The target is the Variant SH3 domain-containing protein from Rubritalea, possibly just one domain of it.

Target sequence: MQYEATSDYEVIDRNPLAIKAGDTVKVGRRDEGWDGWVWVSTEDGRGSYVPEELLAEKHAEMGSDVAVTGEFTAKDLSIIKGEVVDCLKEVKGWLWCRNGSGVEGWLPAYLMRAL

Starting minibinder: SEEEKEEELRELLREAIEERDKELFKRLYREDPERFLAVIETLSDEELDRMASLLFNWIRSDPGGSVFREIFEAIKRKRR

The two are predicted to dock like this:
């Protein structure tokens, strides 16, 4: 499904979190107003909010180490207003897209329009 | 004065957006959330677009993401 950017989006994080099933992450805060997301971090200091379903124990306490049950990357995609991309999936307000150069990454749905 | 405080906040907010200064952005909101949100309503559409882009970069990548979500909701309300 194609989407068009309604504004520019430039990626700031050049070393995004990347985790896979079997990895261990440290659980951090849950944002009260952002249901279903939980902060996780890896030993190398990278971190991101991720869907809580990704964790083997999704109600784990802050500070505990938890196994990851699937693959996730916090890699975003840069885009300019008017650029069109293919949306491959949507997760909780974020679109995983592929641009014309074949590069994939997340884009916030708020900045995108379905064509 | 209140007018002076609003103008000072507006100038600092524009600086934070231009310099992509996450920590200044968070500080300005935390110090006076009501004035911060009122100032947001005085910004141009172009400034709001730049701010939204920054907010989405930070909202998932910062453990204090709730502050960015609140600011994002204020931007949505203005552009409604």
């Amino acid at each position: 499904m194609q989407y068009e950017a309604t504004s520019d989006y430039e990626v700031i994080d050049r070393n995004p979190l990347a985790i896979k099933a079997g990895d261990t992450v440290k659980v951090g805060r849950r944002d009260e107003g952002w249901d279903g997301w939980v902060w996780v971090s890896t030993e190398d200091g990278r971190g991101s909010y991720v869907p809580e379903e990704l964790l083997a124990e999704k109600h784990a306490e802050m500070g505990s180490d938890v196994a990851v049950t699937g693959e996730f990357t916090a890699k975003d995609l840069s885009i300019i207003k008017g650029e069109v991309v293919d949306c491959l999936k949507e997760v909780k307000g974020w679109l995983w897209c592929r641009n014309g150069s074949g590069v994939e990454g997340w884009l916030p749905a708020y900045l995108m329009r379905a064509l | 004065s209140e007018e002076e405080k609003e103008e000072e906040l507006r100038e600092l907010l524009r600086e934070a957006i231009e310099e992509r200064d996450k920590e200044l952005f968070k500080r300005l909101y935390r110090e006076d959330p009501e004035r911060f949100l009122a100032v947001i309503e005085t910004l141009s559409d172009e400034e709001l677009d730049r701010m939204a882009s920054l907010l989405f970069n930070w909202i998932r990548s910062d453990p204090g993401g709730s502050v960015f979500r609140e600011i994002f909701e204020a931007i949505k309300r203005k552009r409604r």

All structures and binding outcomes here, however plausible, are computed predictions rather than measurements.

## Positions 59 and 72

What do I59M and F72R do to the starting design, our first template?

They are predicted to weaken binding greatly. In binder helix 4, Met59 lies against target Trp34 just as isoleucine does. In helix 5, Arg72 gives up phenylalanine's packing on target Tyr110 and finds no steady partner. That lost aromatic contact is the likelier cause.

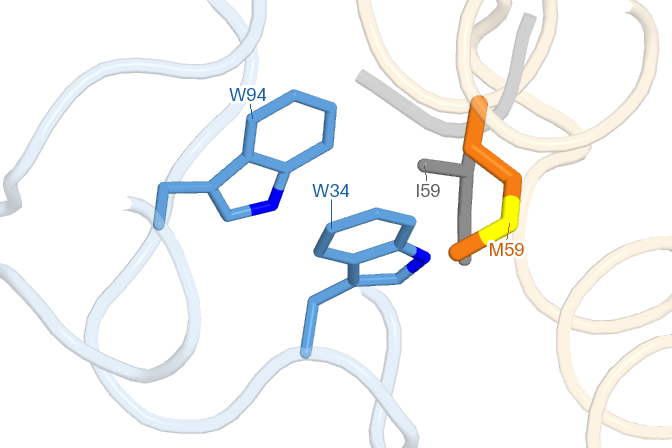
I59M near target Trp34 and Trp94, with the old side chain gray, the new one orange and target residues blue. Throughout, dashed lines are the polar contacts of just the one model drawn; the text counts only contacts that most of the models share.

## Positions 56 and 65

How does a variant with F56Y and G65L fare?

Computed binding goes down. The template's Phe56 sits among target Tyr9, Trp94, Pro108, Tyr110 and Leu111. Tyrosine loses Tyr9 and Leu111, perhaps because its hydroxyl suits this hydrophobic patch poorly. Leu65 adds bulk to a binder loop without any lasting contact, and binder Asn57 loses backbone hydrogen bonds to the target.

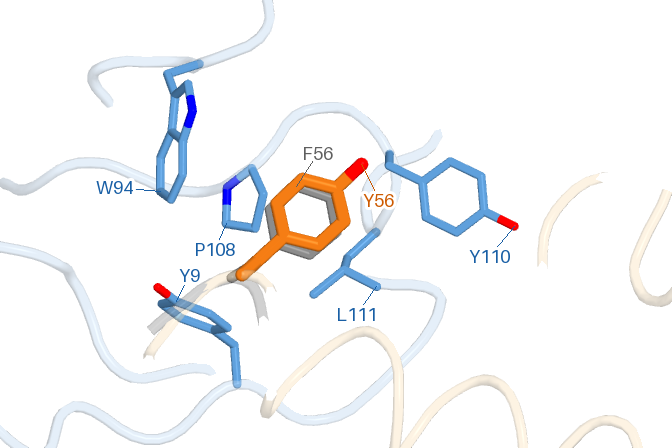
F56Y among target Tyr9, Trp94, Pro108, Tyr110 and Leu111.

## Positions 53 and 65

What happens with S53A and G65R?

This variant is expected to be a weaker binder. Serine and alanine at 53 both merely graze the target around Asp8 and Tyr9. Arg65, like leucine, finds no stable partner, and binder Asn57 loses the same contacts as before. The repetition suggests that the loop needs glycine's small size or flexibility.

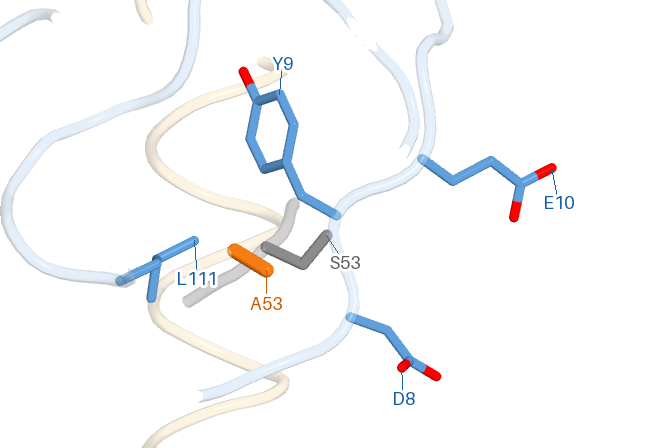
S53A beside target Asp8, Tyr9, Glu10 and Leu111.

## Positions 56 and 63

How does the calculation judge F56L with P63E?

It favors the pair, which becomes the template. Leu56 keeps target Pro108, Tyr110 and Leu111 but releases Tyr9 and Trp94. In the binder loop, Glu63 preserves proline's contacts with target Trp39 and Tyr49, and adds packing and a hydrogen bond to the backbone at target Arg29. Either the new anchor or a better-fitting leucine could account for the gain.

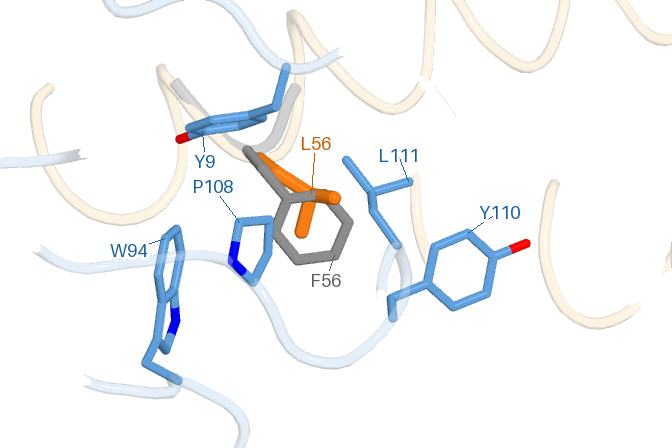
F56L with target Tyr9, Trp94, Pro108, Tyr110 and Leu111.

## Positions 56 and 69

What follows from the reversal L56F, combined with R69N?

Predicted binding weakens. Phe56 recovers target Tyr9 and Trp94, so touching more residues is no guarantee of improvement. In helix 5, the template's Arg69 forms a salt bridge with target Asp31 and lies along Gly33 and Trp34. Short, neutral asparagine retains only Trp34, which may explain the decline.

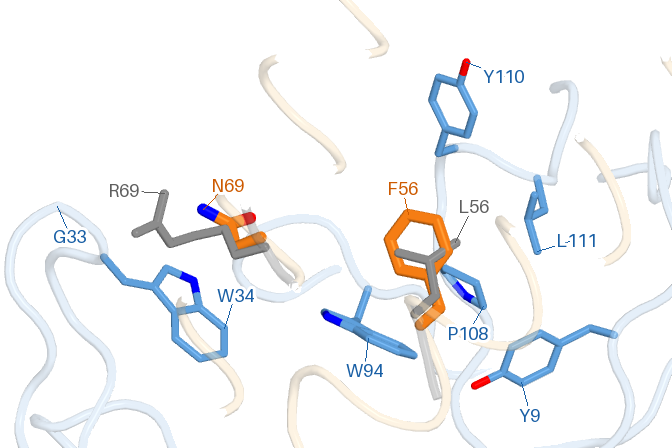
L56F and R69N with target Tyr9, Gly33, Trp34, Trp94, Pro108, Tyr110 and Leu111.

## Positions 57 and 59

Where do N57Q and I59M leave the design?

The variant is superior by the score, and both substitutions carry forward. Gln57 keeps asparagine's packing on target Tyr9 and Ile12 and its hydrogen bonds to the backbone of Glu10 and Ile12. Met59 still meets target Trp34. Nearby, binder Leu54 gains target Ile12 and binder Leu56 gains Trp94, so the longer side chains may seat helix 4 better. This also points to F72R as the first variant's problem.

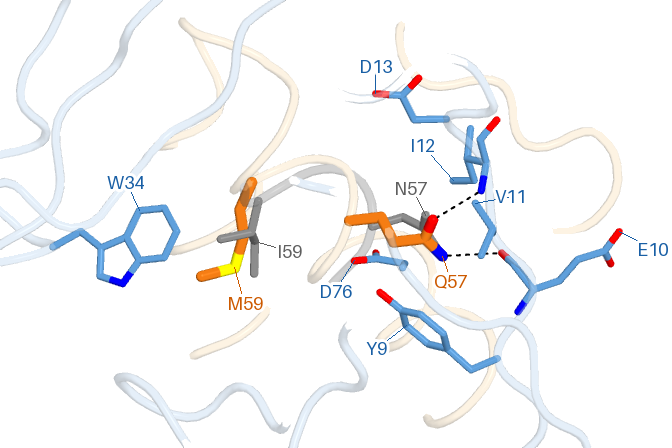
N57Q and I59M near target Tyr9, Glu10, Val11, Ile12, Asp13, Trp34 and Asp76.

## Positions 49 and 72

What is the effect of D49R with F72Y?

Computed binding falls sharply. Binder residue 49, in helix 4, still touches target Ser7, and Tyr72 still packs on target Tyr110, so the contacts do not explain the drop. The charge reversal, the added hydroxyl or both could be responsible.

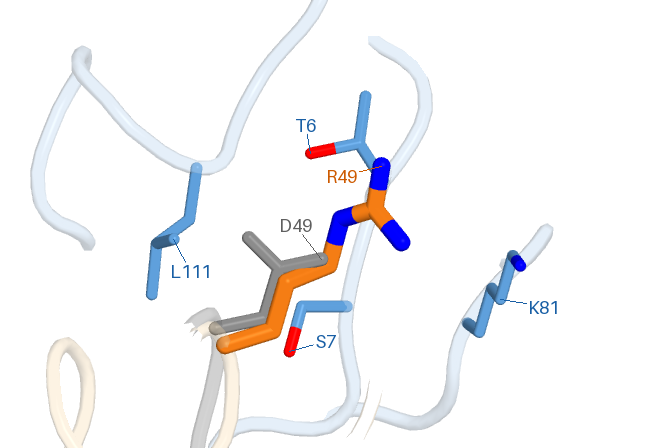
D49R near target Thr6, Ser7, Lys81 and Leu111.

## Positions 60 and 69

How do R60K and R69Q compare with the template's arginines?

The calculation strongly disfavors them. Binder Arg60 packs among target Trp34, Trp37, Tyr49 and Trp94, hydrogen-bonds to the backbone of Ala74 and forms a salt bridge with Asp76. Lysine keeps the bridge but loses Ala74 and the packing on Trp37 and Tyr49. Charge alone is probably insufficient where arginine's flat guanidinium group can lie against rings and donate several hydrogen bonds. Gln69 also forfeits the bridge to target Asp31.

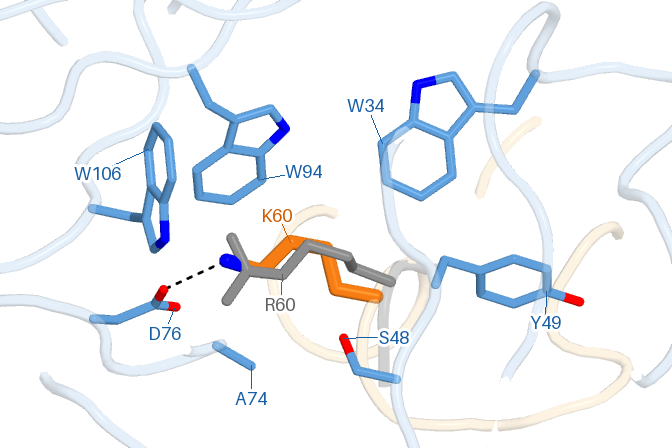
R60K among target Trp34, Ser48, Tyr49, Ala74, Asp76, Trp94 and Trp106.

## Positions 54 and 64

What comes of L54V together with G64D?

The pair is predicted to strengthen binding and joins the template. Val54 maintains leucine's contact with target Ile12 using a smaller side chain. In the loop, Gly64 only brushes target Arg29, whereas Asp64 forms a salt bridge with it. That charge pairing is the most evident gain, though valine may contribute.

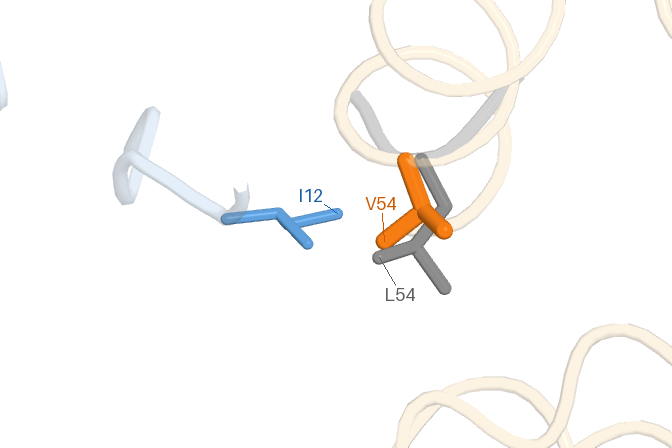
L54V beside target Ile12.

## Positions 49 and 66

Do D49N and S66E change the picture?

Computed binding stays about level, and the template stands. Asn49 touches target Ser7 and Leu111 as aspartate does. In helix 5, Glu66 replaces a serine that hardly meets the target and forms a salt bridge with target Arg29. It also approaches the negative target Asp31, so attraction and repulsion may cancel.

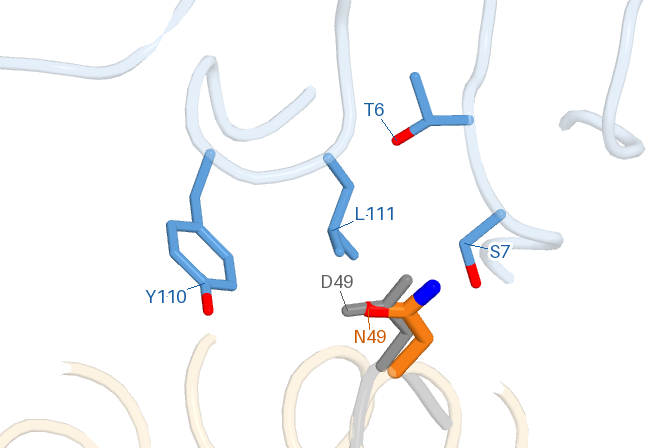
D49N near target Thr6, Ser7, Tyr110 and Leu111.

## Positions 52 and 63

How does a variant carrying A52F and E63Q rank?

It is far inferior by the score. Phe52 touches target Tyr110, as alanine already does, and its bulk may crowd helix 4. Gln63 retains the packing on target Arg29 and Trp39 but loses the hydrogen bond to Arg29's backbone, along with a negative charge beside that arginine.

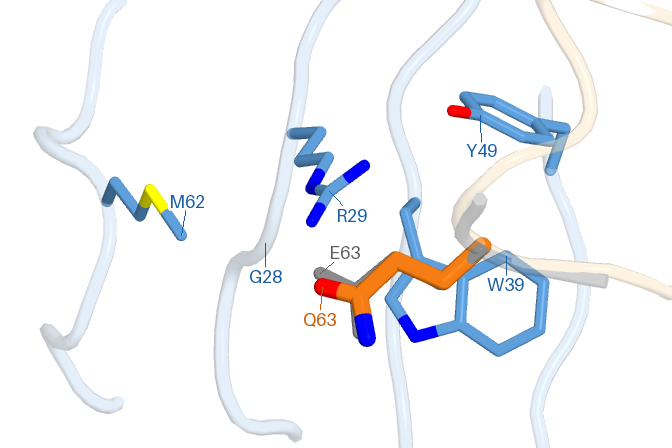
E63Q with target Gly28, Arg29, Trp39, Tyr49 and Met62.

## Positions 57 and 60

What results from Q57E and R60I?

A much weaker binder is expected. The complex cannot be modelled with confidence, so the new contacts are unknown. Chemically, glutamate lacks the amide with which Gln57 can donate hydrogen bonds to the target backbone, and isoleucine cannot replace Arg60's salt bridge with target Asp76.

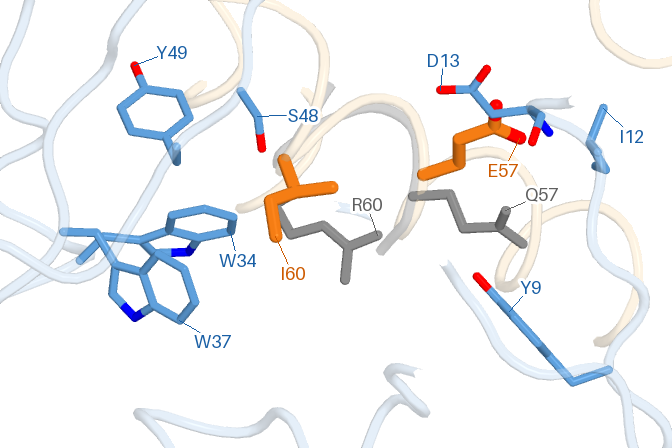
R60I and Q57E with target Tyr9, Ile12, Asp13, Trp34, Trp37, Ser48 and Tyr49.

## Positions 63 and 69

Which way do E63V and R69Y move the prediction?

Computed binding goes down. Val63 packs on target Arg29 and Trp39 but, like glutamine, lacks the hydrogen bond to Arg29's backbone. Tyr69 covers target Gly33 and Trp34 and bonds to the Gly33 backbone, yet loses the Asp31 salt bridge. Packing seems a poor substitute for these charged side chains.

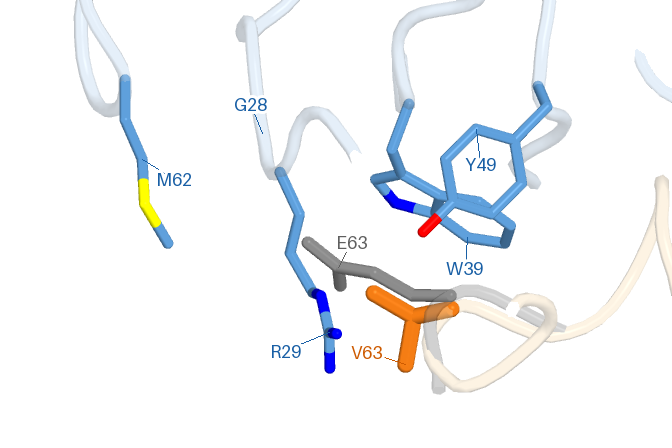
E63V near target Gly28, Arg29, Trp39, Tyr49 and Met62.

## Positions 54 and 60

What do V54A and R60L do?

They are predicted to weaken binding severely. Ala54 scarcely reaches target Ile12. Leu60 still packs on target Trp34, Trp37 and Trp94, but loses the Asp76 salt bridge and the hydrogen bond to Ala74. Together with the lysine variant, this suggests that the pocket rewards both ring packing and polar bonding.

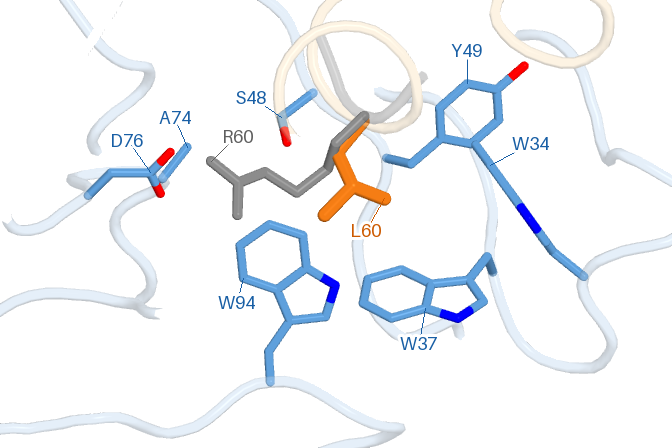
R60L among target Trp34, Trp37, Ser48, Tyr49, Ala74, Asp76 and Trp94.

## Positions 49 and 59

How does D49R fare when paired with M59I?

The calculation disfavors this variant. Arg49 adds packing and a hydrogen bond with target Thr6, and Ile59 keeps target Trp34. However, binder Gln57 loses target Val11 and binder Arg60 loses Trp37. A new bond at the edge may not repay small disturbances at the center.

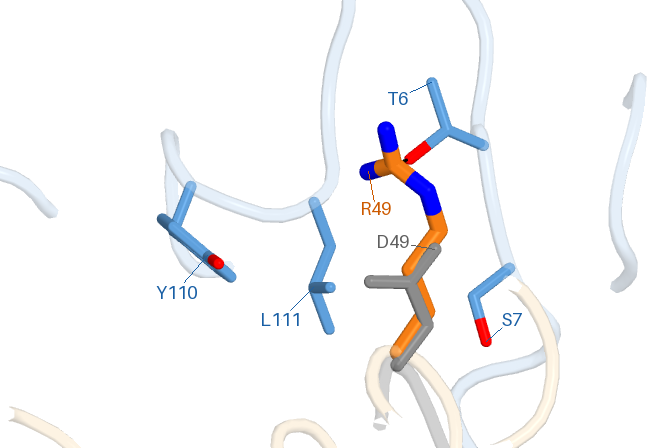
D49R beside target Thr6, Ser7, Tyr110 and Leu111.

## Positions 59 and 62

What about M59L with D62E?

Expected binding is weaker. Unlike methionine, Leu59 makes only glancing contact with target Trp34. Loop residue 62 stays at the fringe of target Trp39 and Tyr49 with either acid. Binder Arg60 gains target Trp106 but loses packing on Trp37 and Tyr49, so methionine may help hold this region in place.

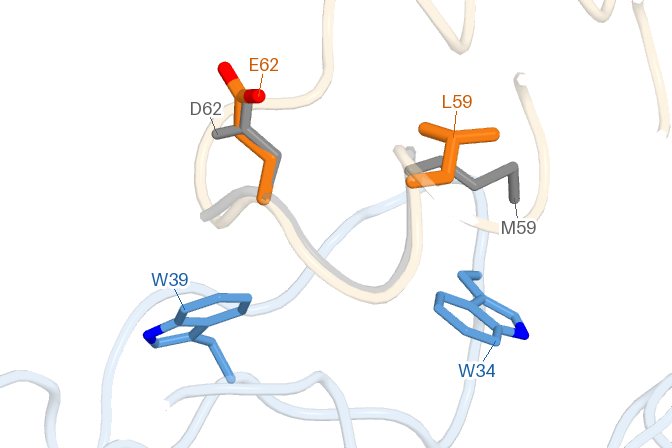
M59L and D62E near target Trp34 and Trp39.

## What the target wants

The best design carries L54V, F56L, N57Q, I59M, P63E and G64D. It is predicted to bind far better than the start, with a confidently modelled interface.

Final sequence: SEEEKEEELRELLREAIEERDKELFKRLYREDPERFLAVIETLSDEELDRMASVLLQWMRSDEDGSVFREIFEAIKRKRR

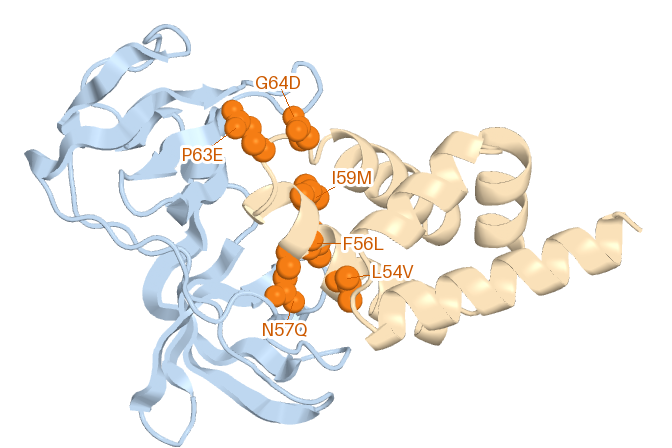
The final complex, with the target pale blue, the binder pale orange and side chains that differ from the start as orange spheres.

Because substitutions come in pairs, individual preferences remain inferences. The predictions favor an interface centered on binder helix 4, with Arg60 among the target's aromatic rings and paired with its Asp76. Around it, they favor Gln57 bonding to the target backbone at Glu10 and Ile12, and moderately sized hydrophobic side chains: Val54 on target Ile12, Leu56 on the Trp94, Pro108, Tyr110 and Leu111 patch, and Met59 on Trp34.

In the following loop, they favor acidic Glu63 and Asp64 facing target Arg29, with glycine at 65. In helix 5, they favor Arg69 paired with target Asp31 and Phe72 against target Tyr110.

They disfavor variants that replace Arg60, Glu63, Arg69 or Phe72, put aromatic rings at 52 or 56, enlarge 65, or place arginine at 49. An extra acid at 66, close to target Asp31, shows no predicted benefit.